# Redesigning a minibinder for a head decoration protein

A methionine sat midway along an exposed strand of our target, a head decoration protein, with its side chain facing a 69-residue minibinder. Every structure here was a computer model, and whether a swap strengthened, weakened or preserved binding was decided by calculation rather than experiment.

Target sequence: MKRDRVEMIVPVDVSADMDAGTILEYDSTNHYYTAYSSGTPVAVLLEDVTAGQSPATAKVLFEGEIDEDDLASTPDEDVKAALRNVGIYVISTTNVNY

Starting binder: MSEAERILEEYRQRLREEYERQKRERPGLPKVIDVDAYLANIPPEMRPVVVEETHEFIEGLRAARRREQ

Predicted structure:
């Protein structure tokens, strides 16, 4: 069965740089997606964000598969499980050197 | 209804229509929805509320998918 893929260009936190592949949480106080830290992983950034950029939006993965090699950091199993809960599946399909 | 409520309802409708259009017209292709294009026409004071509506739209899609599985 082919999995659906949903990407959206949505508001993101531009207070600091974020690399493509950063795992994101939603900030309901500031109304944007920001780097995951203490909340719930709900999305993955698909393009680099430069601090202060305008417009303060970026392409974000909300559903689909993503290669672990494309993530900005290696998620632990709890983070992978949280991403699966929202329909984001971390896969290891390009381990040519690791 | 108030102008704010009308703007939110119109936004909600545009998101749903674009999602359904891509699902119908491009089966098997990634759905790519550019919310920034819709936000450009929203009064600045309403943007936080409209962004929250965007988040709720995404959560609604996720809930519907869970029921399908």
């Amino acid at each position: 069965m082919k999995r659906d893929r949903v990407e959206m260009i949505v508001p993101v936190d531009v207070s600091a740089d974020m690399d493509a592949g950063t795992i994101l949480e939603y900030d309901s106080t500031n109304h944007y997606y920001t780097a995951y830290s203490s909340g719930t992983p709900v999305a993955v950034l698909l393009e680099d964000v430069t601090a202060g950029q305008s417009p303060a939006t970026a392409k974000v993965l909300f559903e689909g598969e993503i290669d672990e090699d494309d993530l900005a950091s290696t998620p632990d199993e709890d983070v992978k499980a949280a991403l699966r809960n929202v329909g984001i599946y971390v896969i290891s399909t390009t381990n040519v050197n690791y | 209804m108030s102008e704010a409520e009308r703007i939110l309802e119109e936004y909600r409708q545009r998101l749903r229509e674009e999602y359904e259009r891509q699902k119908r017209e491009r089966p098997g292709l990634p759905k790519v929805i550019d919310v920034d294009a819709y936000l450009a026409n929203i009064p600045p004071e309403m943007r936080p509320v409209v962004v929250e509506e965007t988040h709720e739209f995404i959560e609604g899609l996720r809930a519907a998918r869970r029921r399908e599985q």

That methionine was the target's M8. The binder laid its own short strand alongside it, making backbone hydrogen bonds to target R5, E7 and I9. The binder's second helix reached target P11 and T57, while its third ran past target H31, Y26, Y33 and F62.

A script chose the swaps, all in the binder. Each round was built on and compared with the parent sequence, meaning the best design up to that point.

## Round 1: T54->D

T54, in the third helix, only grazed target M8 and V10. Under the T54->D variant, interaction with the target was predicted to be strongly disfavoured.

No reliable bound arrangement emerged, and the parent sequence stayed. A charged carboxylate probably paid too much to shed its water beside those nonpolar side chains.

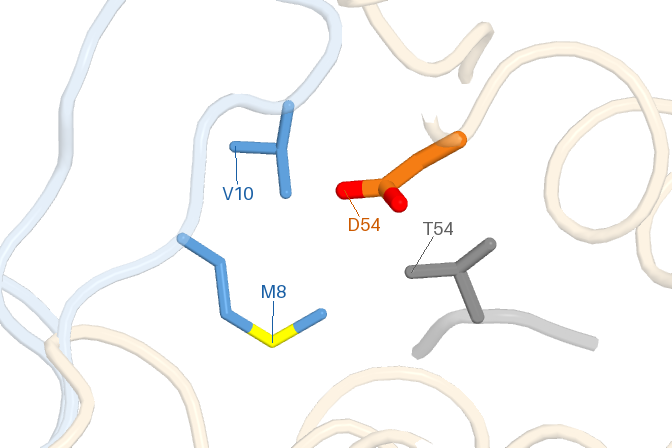
T54->D laid onto the parent sequence's pose near target M8 and V10, with the old side chain gray, the new one orange and target residues blue. Only one of the repeated predictions is pictured each time, with dashes for its possible hydrogen bonds; some don't hold up in repeat predictions, and the text doesn't count them.

## Round 2: K31->V

K31, on the binder's strand, formed a salt bridge with target D4 and backbone hydrogen bonds with target R5 and E7. Predicted binding with K31->V improved greatly, and this became the parent sequence.

Valine kept the backbone bonds, while binder K23 took over the bridge to D4. Branched at its beta carbon, valine favours an extended backbone, so it may have steadied the strand for pairing.

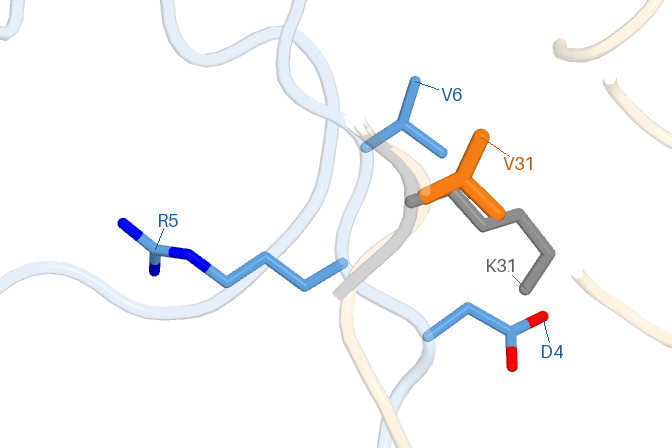
K31->V with target D4, R5 and V6.

## Round 3: L39->F and I58->M

L39 rested against target P11, and I58 against target M8 and F62. Looking at L39->F with I58->M, the computed binding verdict was very unfavorable, and both were dropped.

F39 still met P11, and M58 added target V6 to its neighbours, but binder D36 lost a backbone hydrogen bond to target I9. The larger ring or the longer chain may have nudged the strand pairing apart.

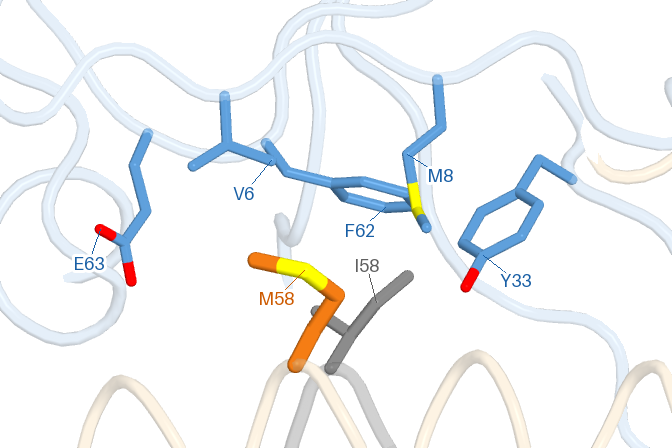
I58->M among target V6, M8, Y33, F62 and E63.

## Round 4: L15->A and V35->F

L15, in the first helix, brushed target M8. V35 bonded through its backbone to target I9 and leaned on target V10. With L15->A and V35->F, the modelled interaction was heavily disfavoured, so neither was kept.

A15 lost touch with the target. F35 kept its backbone bond but traded V10 for M8, which binder F57 also reached, and the bond from binder D36 to I9 disappeared. Crowding by the ring or a cavity left by alanine could have been responsible.

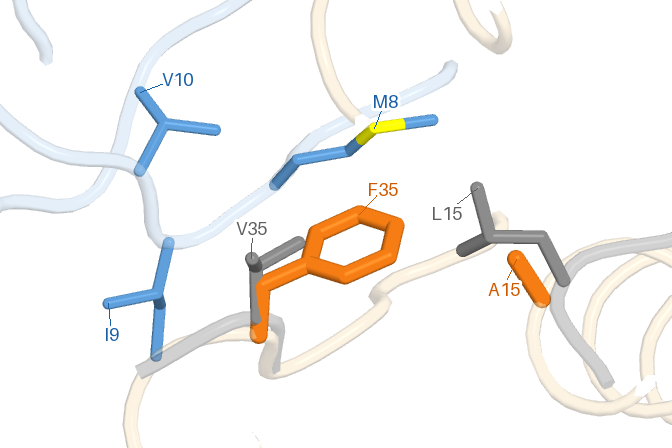
V35->F and L15->A with target M8, I9 and V10.

## Round 5: V35->M and E52->F

V35 sat against target I9 and V10, while E52 lay on target Y26 and hydrogen-bonded to it. Binding with V35->M and E52->F was predicted to worsen sharply, leaving the parent sequence unchanged.

M35 spread across target M8, V10 and P11. Binder D36 gained a hydrogen bond to target T57 but again lost its backbone bond to I9. F52, with no polar group to offer, hardly reached Y26. Either swap could explain the decline, though both larger residues at 35 had coincided with the same broken bond.

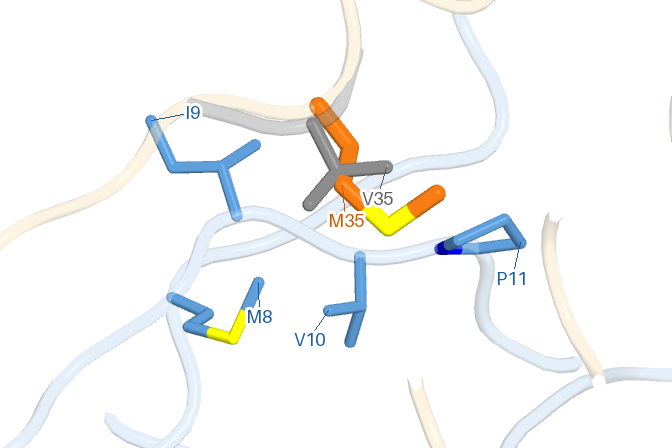
V35->M with target M8, I9, V10 and P11.

## Round 6: E52->P

E52, the hydrogen-bonding partner of target Y26, was now changed alone. For E52->P, the predicted verdict was strongly unfavorable, and the swap was discarded.

Proline touched target H31 instead. Despite new contacts elsewhere, binder V35, D36 and L39 lost their holds on target V10, I9 and P11, respectively. Like phenylalanine, proline could not supply the bond to Y26, and it may also have distorted the helix.

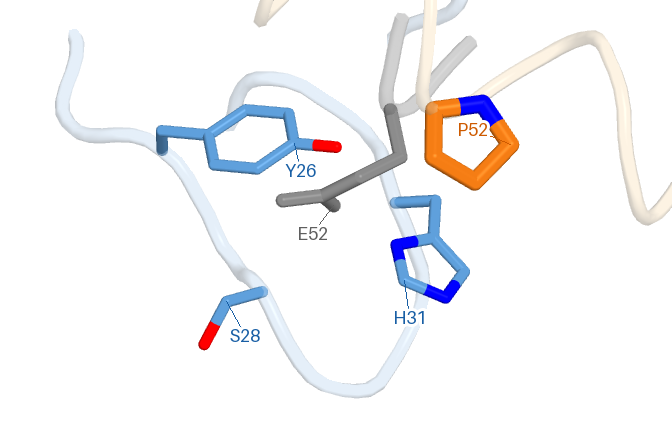
E52->P near target Y26, S28 and H31.

## Round 7: V49->G and G60->A

Neither V49 nor G60, both in the third helix, made lasting contact with the target. Under V49->G and G60->A, the computed interaction was favoured, and both entered the parent sequence.

The new residues stayed clear of the target too, so contacts did not explain the gain. Alanine usually stabilizes a helix relative to glycine, but its effect could not be separated from the swap at 49.

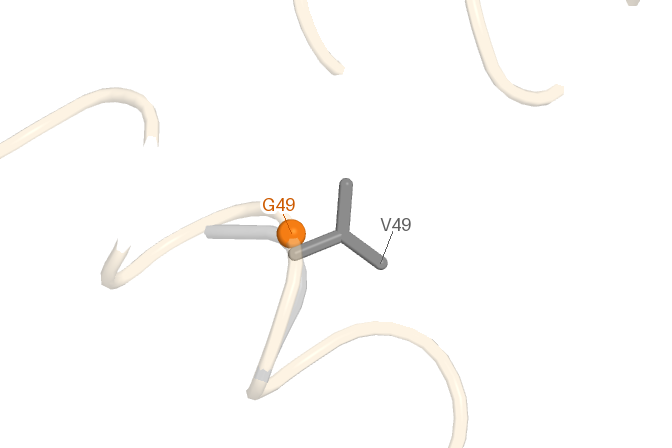
V49->G, with no target residue close enough to be drawn.

## Round 8: V31->A and R65->E

V31 paired through its backbone with target R5 and E7, and R65 formed salt bridges with target D4 and E63. Modelled binding with V31->A and R65->E deteriorated badly, and the pair was set aside.

A31 retained the backbone bonds, but E65 put a negative charge beside target E63. Repulsion in place of attraction was a likely cost, and alanine's weaker preference for strands may have added to it.

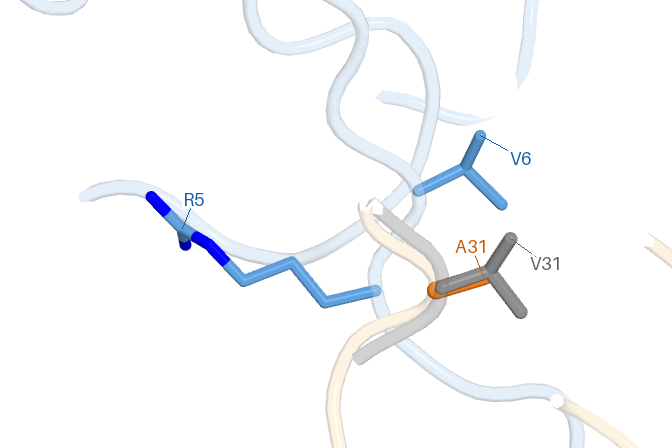
V31->A with target R5 and V6.

## Round 9: D36->S

D36 made a backbone hydrogen bond to target I9 and lay against target P55 and T57. Looking at D36->S, the predicted verdict was neutral, so the parent sequence stood.

Serine gave up P55 but kept T57 and the bond to I9. A negative charge was apparently not required here.

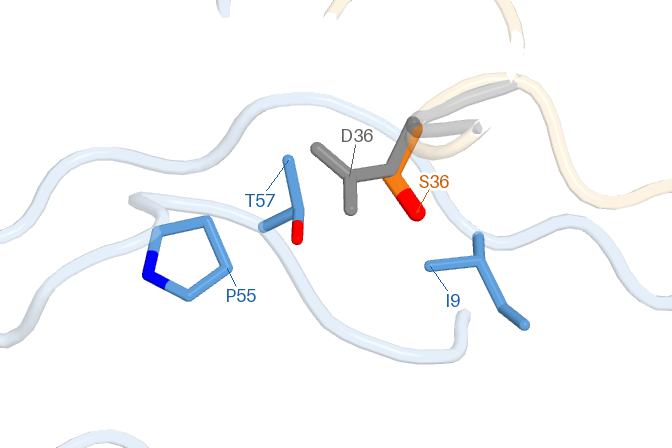
D36->S with target I9, P55 and T57.

## Round 10: D34->W and T54->Y

D34 rested on target I9, and T54 lightly touched target M8 and V10. With D34->W and T54->Y, interaction was predicted to be severely disfavoured, and neither carried forward.

The model found no dependable placement for this binder. Either aromatic might have obstructed docking, although both variants that replaced T54 had now ended this way, suggesting little tolerance at that spot.

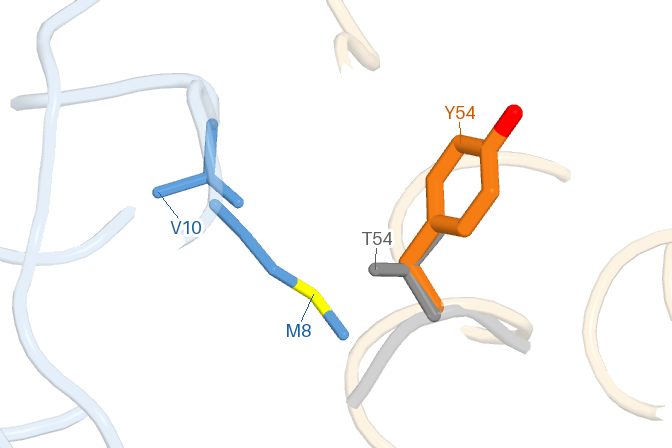
T54->Y near target M8 and V10.

## Round 11: D36->E and E68->R

D36 touched target I9, P55 and T57, whereas E68, near the binder's C-terminus, had no regular partner on the target. Predicted binding with D36->E and E68->R improved, making this the parent sequence.

E36 preserved the aspartate's contacts, and R68 formed a new salt bridge with target D4. Turning a negative charge positive near that acidic residue was a plausible benefit, but neither swap was tested alone.

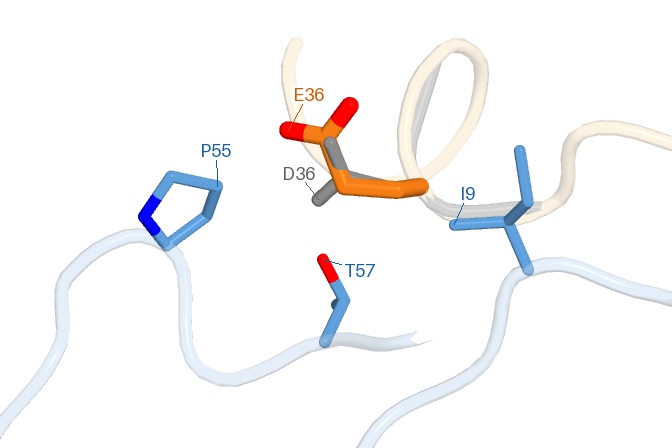
D36->E with target I9, P55 and T57.

## Round 12: I58->V

I58 nestled against target M8 and F62. For I58->V, the computed verdict was essentially neutral, and isoleucine stayed.

Valine reached both partners, though binder H55 no longer lay against target Y33. A somewhat smaller branched side chain seemed sufficient for this nonpolar patch.

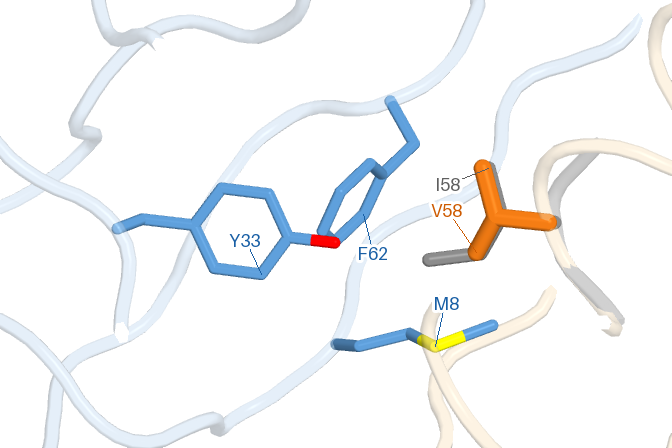
I58->V with target M8, Y33 and F62.

## Round 13: L39->K

L39, in the second helix, covered target P11. Under the L39->K variant, the modelled interaction was strongly disfavoured, and leucine was retained.

Lysine made no lasting target contact. Binder E36 lost target P55 and its backbone bond to I9, and binder H55 eased off target Y33. Leucine's compact, nonpolar shape probably held this end of the strand pairing in place, since the variant containing F39 had lost the same bond.

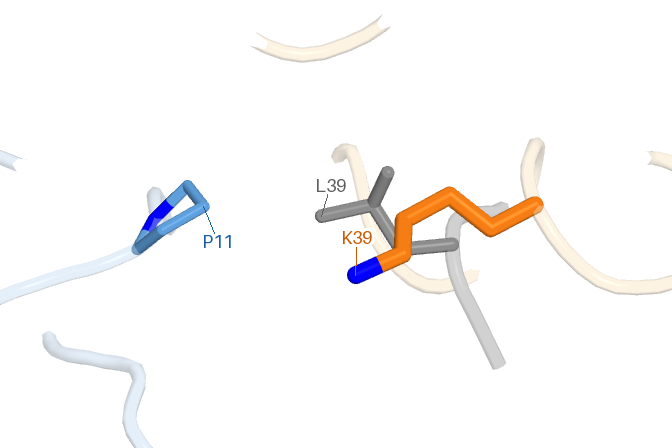
L39->K near target P11.

## Round 14: E36->I

E36 bonded through its backbone to target I9 and touched target P55 and T57. Binding with E36->I was predicted to fall steeply, so the swap was dropped.

Isoleucine kept only T57. Binder T54 settled onto target M8, but binder V35, L39 and V51 lost target V10, P11 and Y26, respectively. Aspartate, serine and glutamate had all preserved the bond to I9, so a nonpolar, beta-branched side chain may have disturbed the local backbone.

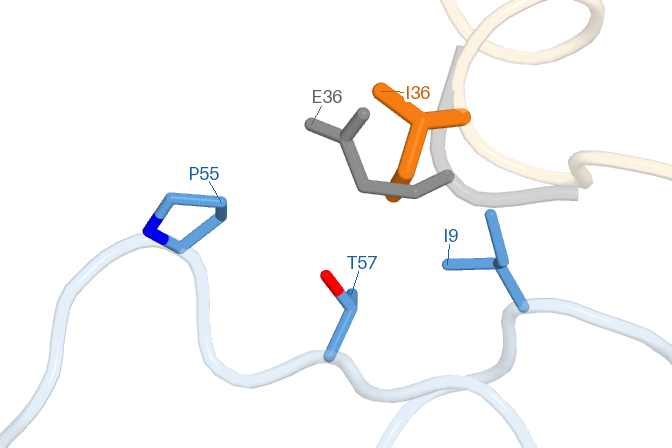
E36->I with target I9, P55 and T57.

## Round 15: K23->R

K23 reached from the first helix to form a salt bridge with target D4. Looking at K23->R, the modelled verdict was neutral, and the parent sequence was unchanged.

Arginine maintained the bridge, suggesting that either positive residue could serve. Binder E52 lost contact with target H31, and binder H55 stopped leaning on target Y33, with no evident penalty.

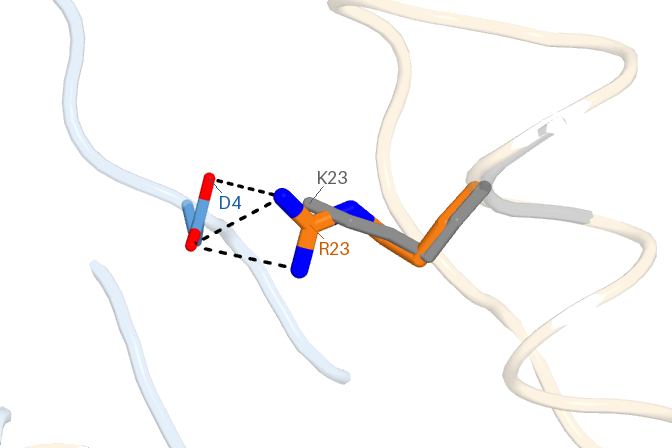
K23->R with target D4.

## Round 16: P48->R and R62->K

P48 sat against target H31. R62 hydrogen-bonded to the backbone of target V42, F62 and V86, and also lay against V86. With P48->R and R62->K, the predicted interaction was disfavoured, and neither was adopted.

R48 still touched H31. K62 contacted target F62, E63 and V86 but lost the bond to V86, while binder R66 gained one to the backbone of target N85. Lysine's single amino group may have spanned the site less well than arginine's broad guanidinium, though removing the rigid proline could also have mattered.

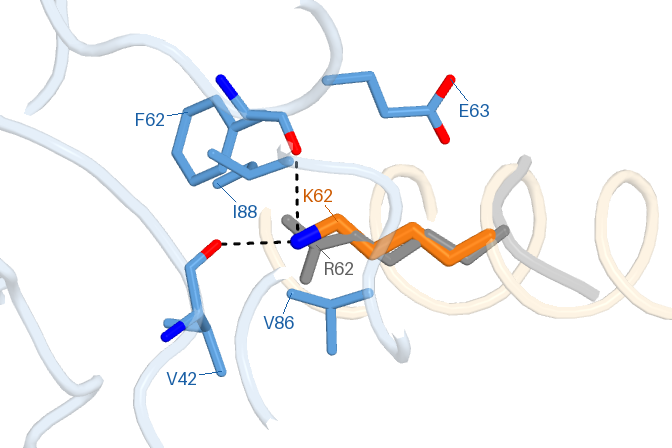
R62->K among target V42, F62, E63, V86 and I88.

## Round 17: E18->D

E18, in the first helix, had no persistent contact with the target. Computed binding with E18->D held, and glutamate stayed.

Aspartate kept the charge and likewise remained away from the interface. Binder H55 again slipped off target Y33, a contact that seemed dispensable.

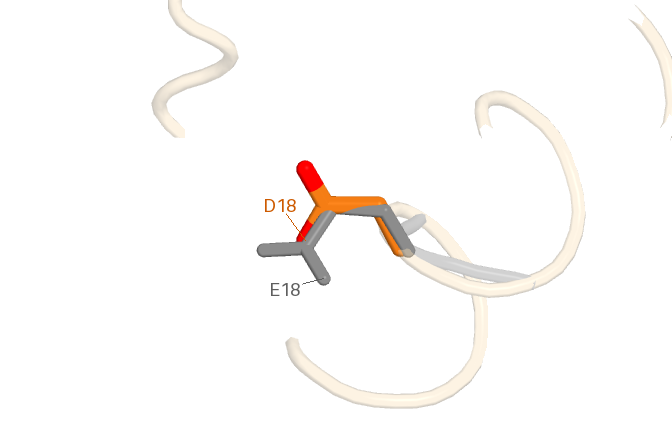
E18->D, with no target residue near enough to be drawn.

## Round 18: G28->F

G28, in the loop before the binder's strand, skimmed target K2. For G28->F, the predicted verdict was neutral, and the swap was not carried forward.

Phenylalanine also only skimmed K2, although binder V31 gained a contact with target V6. The ring apparently found little surface to bury itself against.

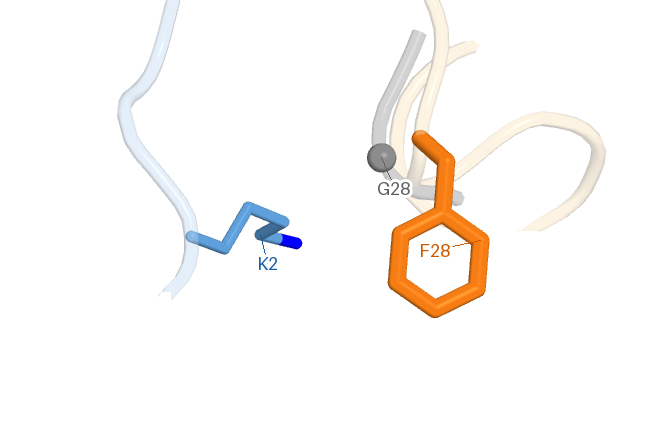
G28->F near target K2.

## What this target wants

The best design came from round 11 and carried K31->V, D36->E, V49->G, G60->A and E68->R. It was predicted to bind far better than the starting binder, with a confidently modelled interface.

Final binder: MSEAERILEEYRQRLREEYERQKRERPGLPVVIDVEAYLANIPPEMRPGVVEETHEFIEALRAARRRRQ

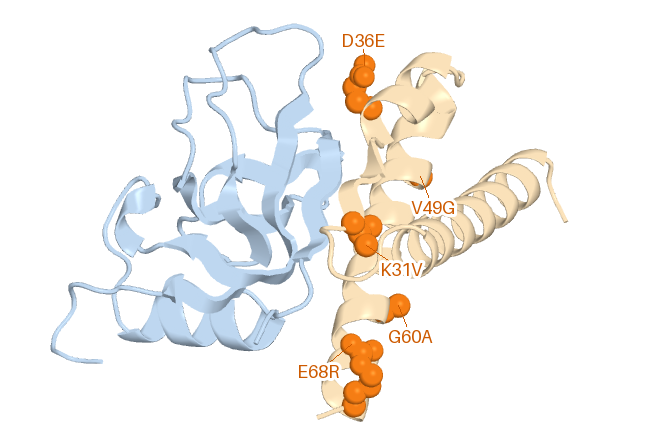
The whole final complex, with the target pale blue, the binder pale orange and side chains that differ from the start as orange spheres.

The predictions favoured an intact backbone pairing with target R5, E7 and I9, running from binder position 31 through 36. They preferred valine at 31 and accepted a polar residue at 36.

Around target M8, V10, P11 and F62, they favoured modest side chains on the binder: valine at 35, leucine at 39, threonine at 54, and isoleucine or valine at 58. Variants with bulkier residues there fared poorly, though each carried a second swap.

On the binder's third helix, the favoured designs kept E52 and H55 hydrogen-bonded to target Y26 and Y33, and R62 bonded to the target backbone. They met the target's acidic D4 and E63 with positive charges at binder positions 23, 65 and 68.

The predictions argued against aspartate at binder position 54, lysine at 39, isoleucine at 36 and proline at 52, and less directly against a negative charge at 65, facing target E63.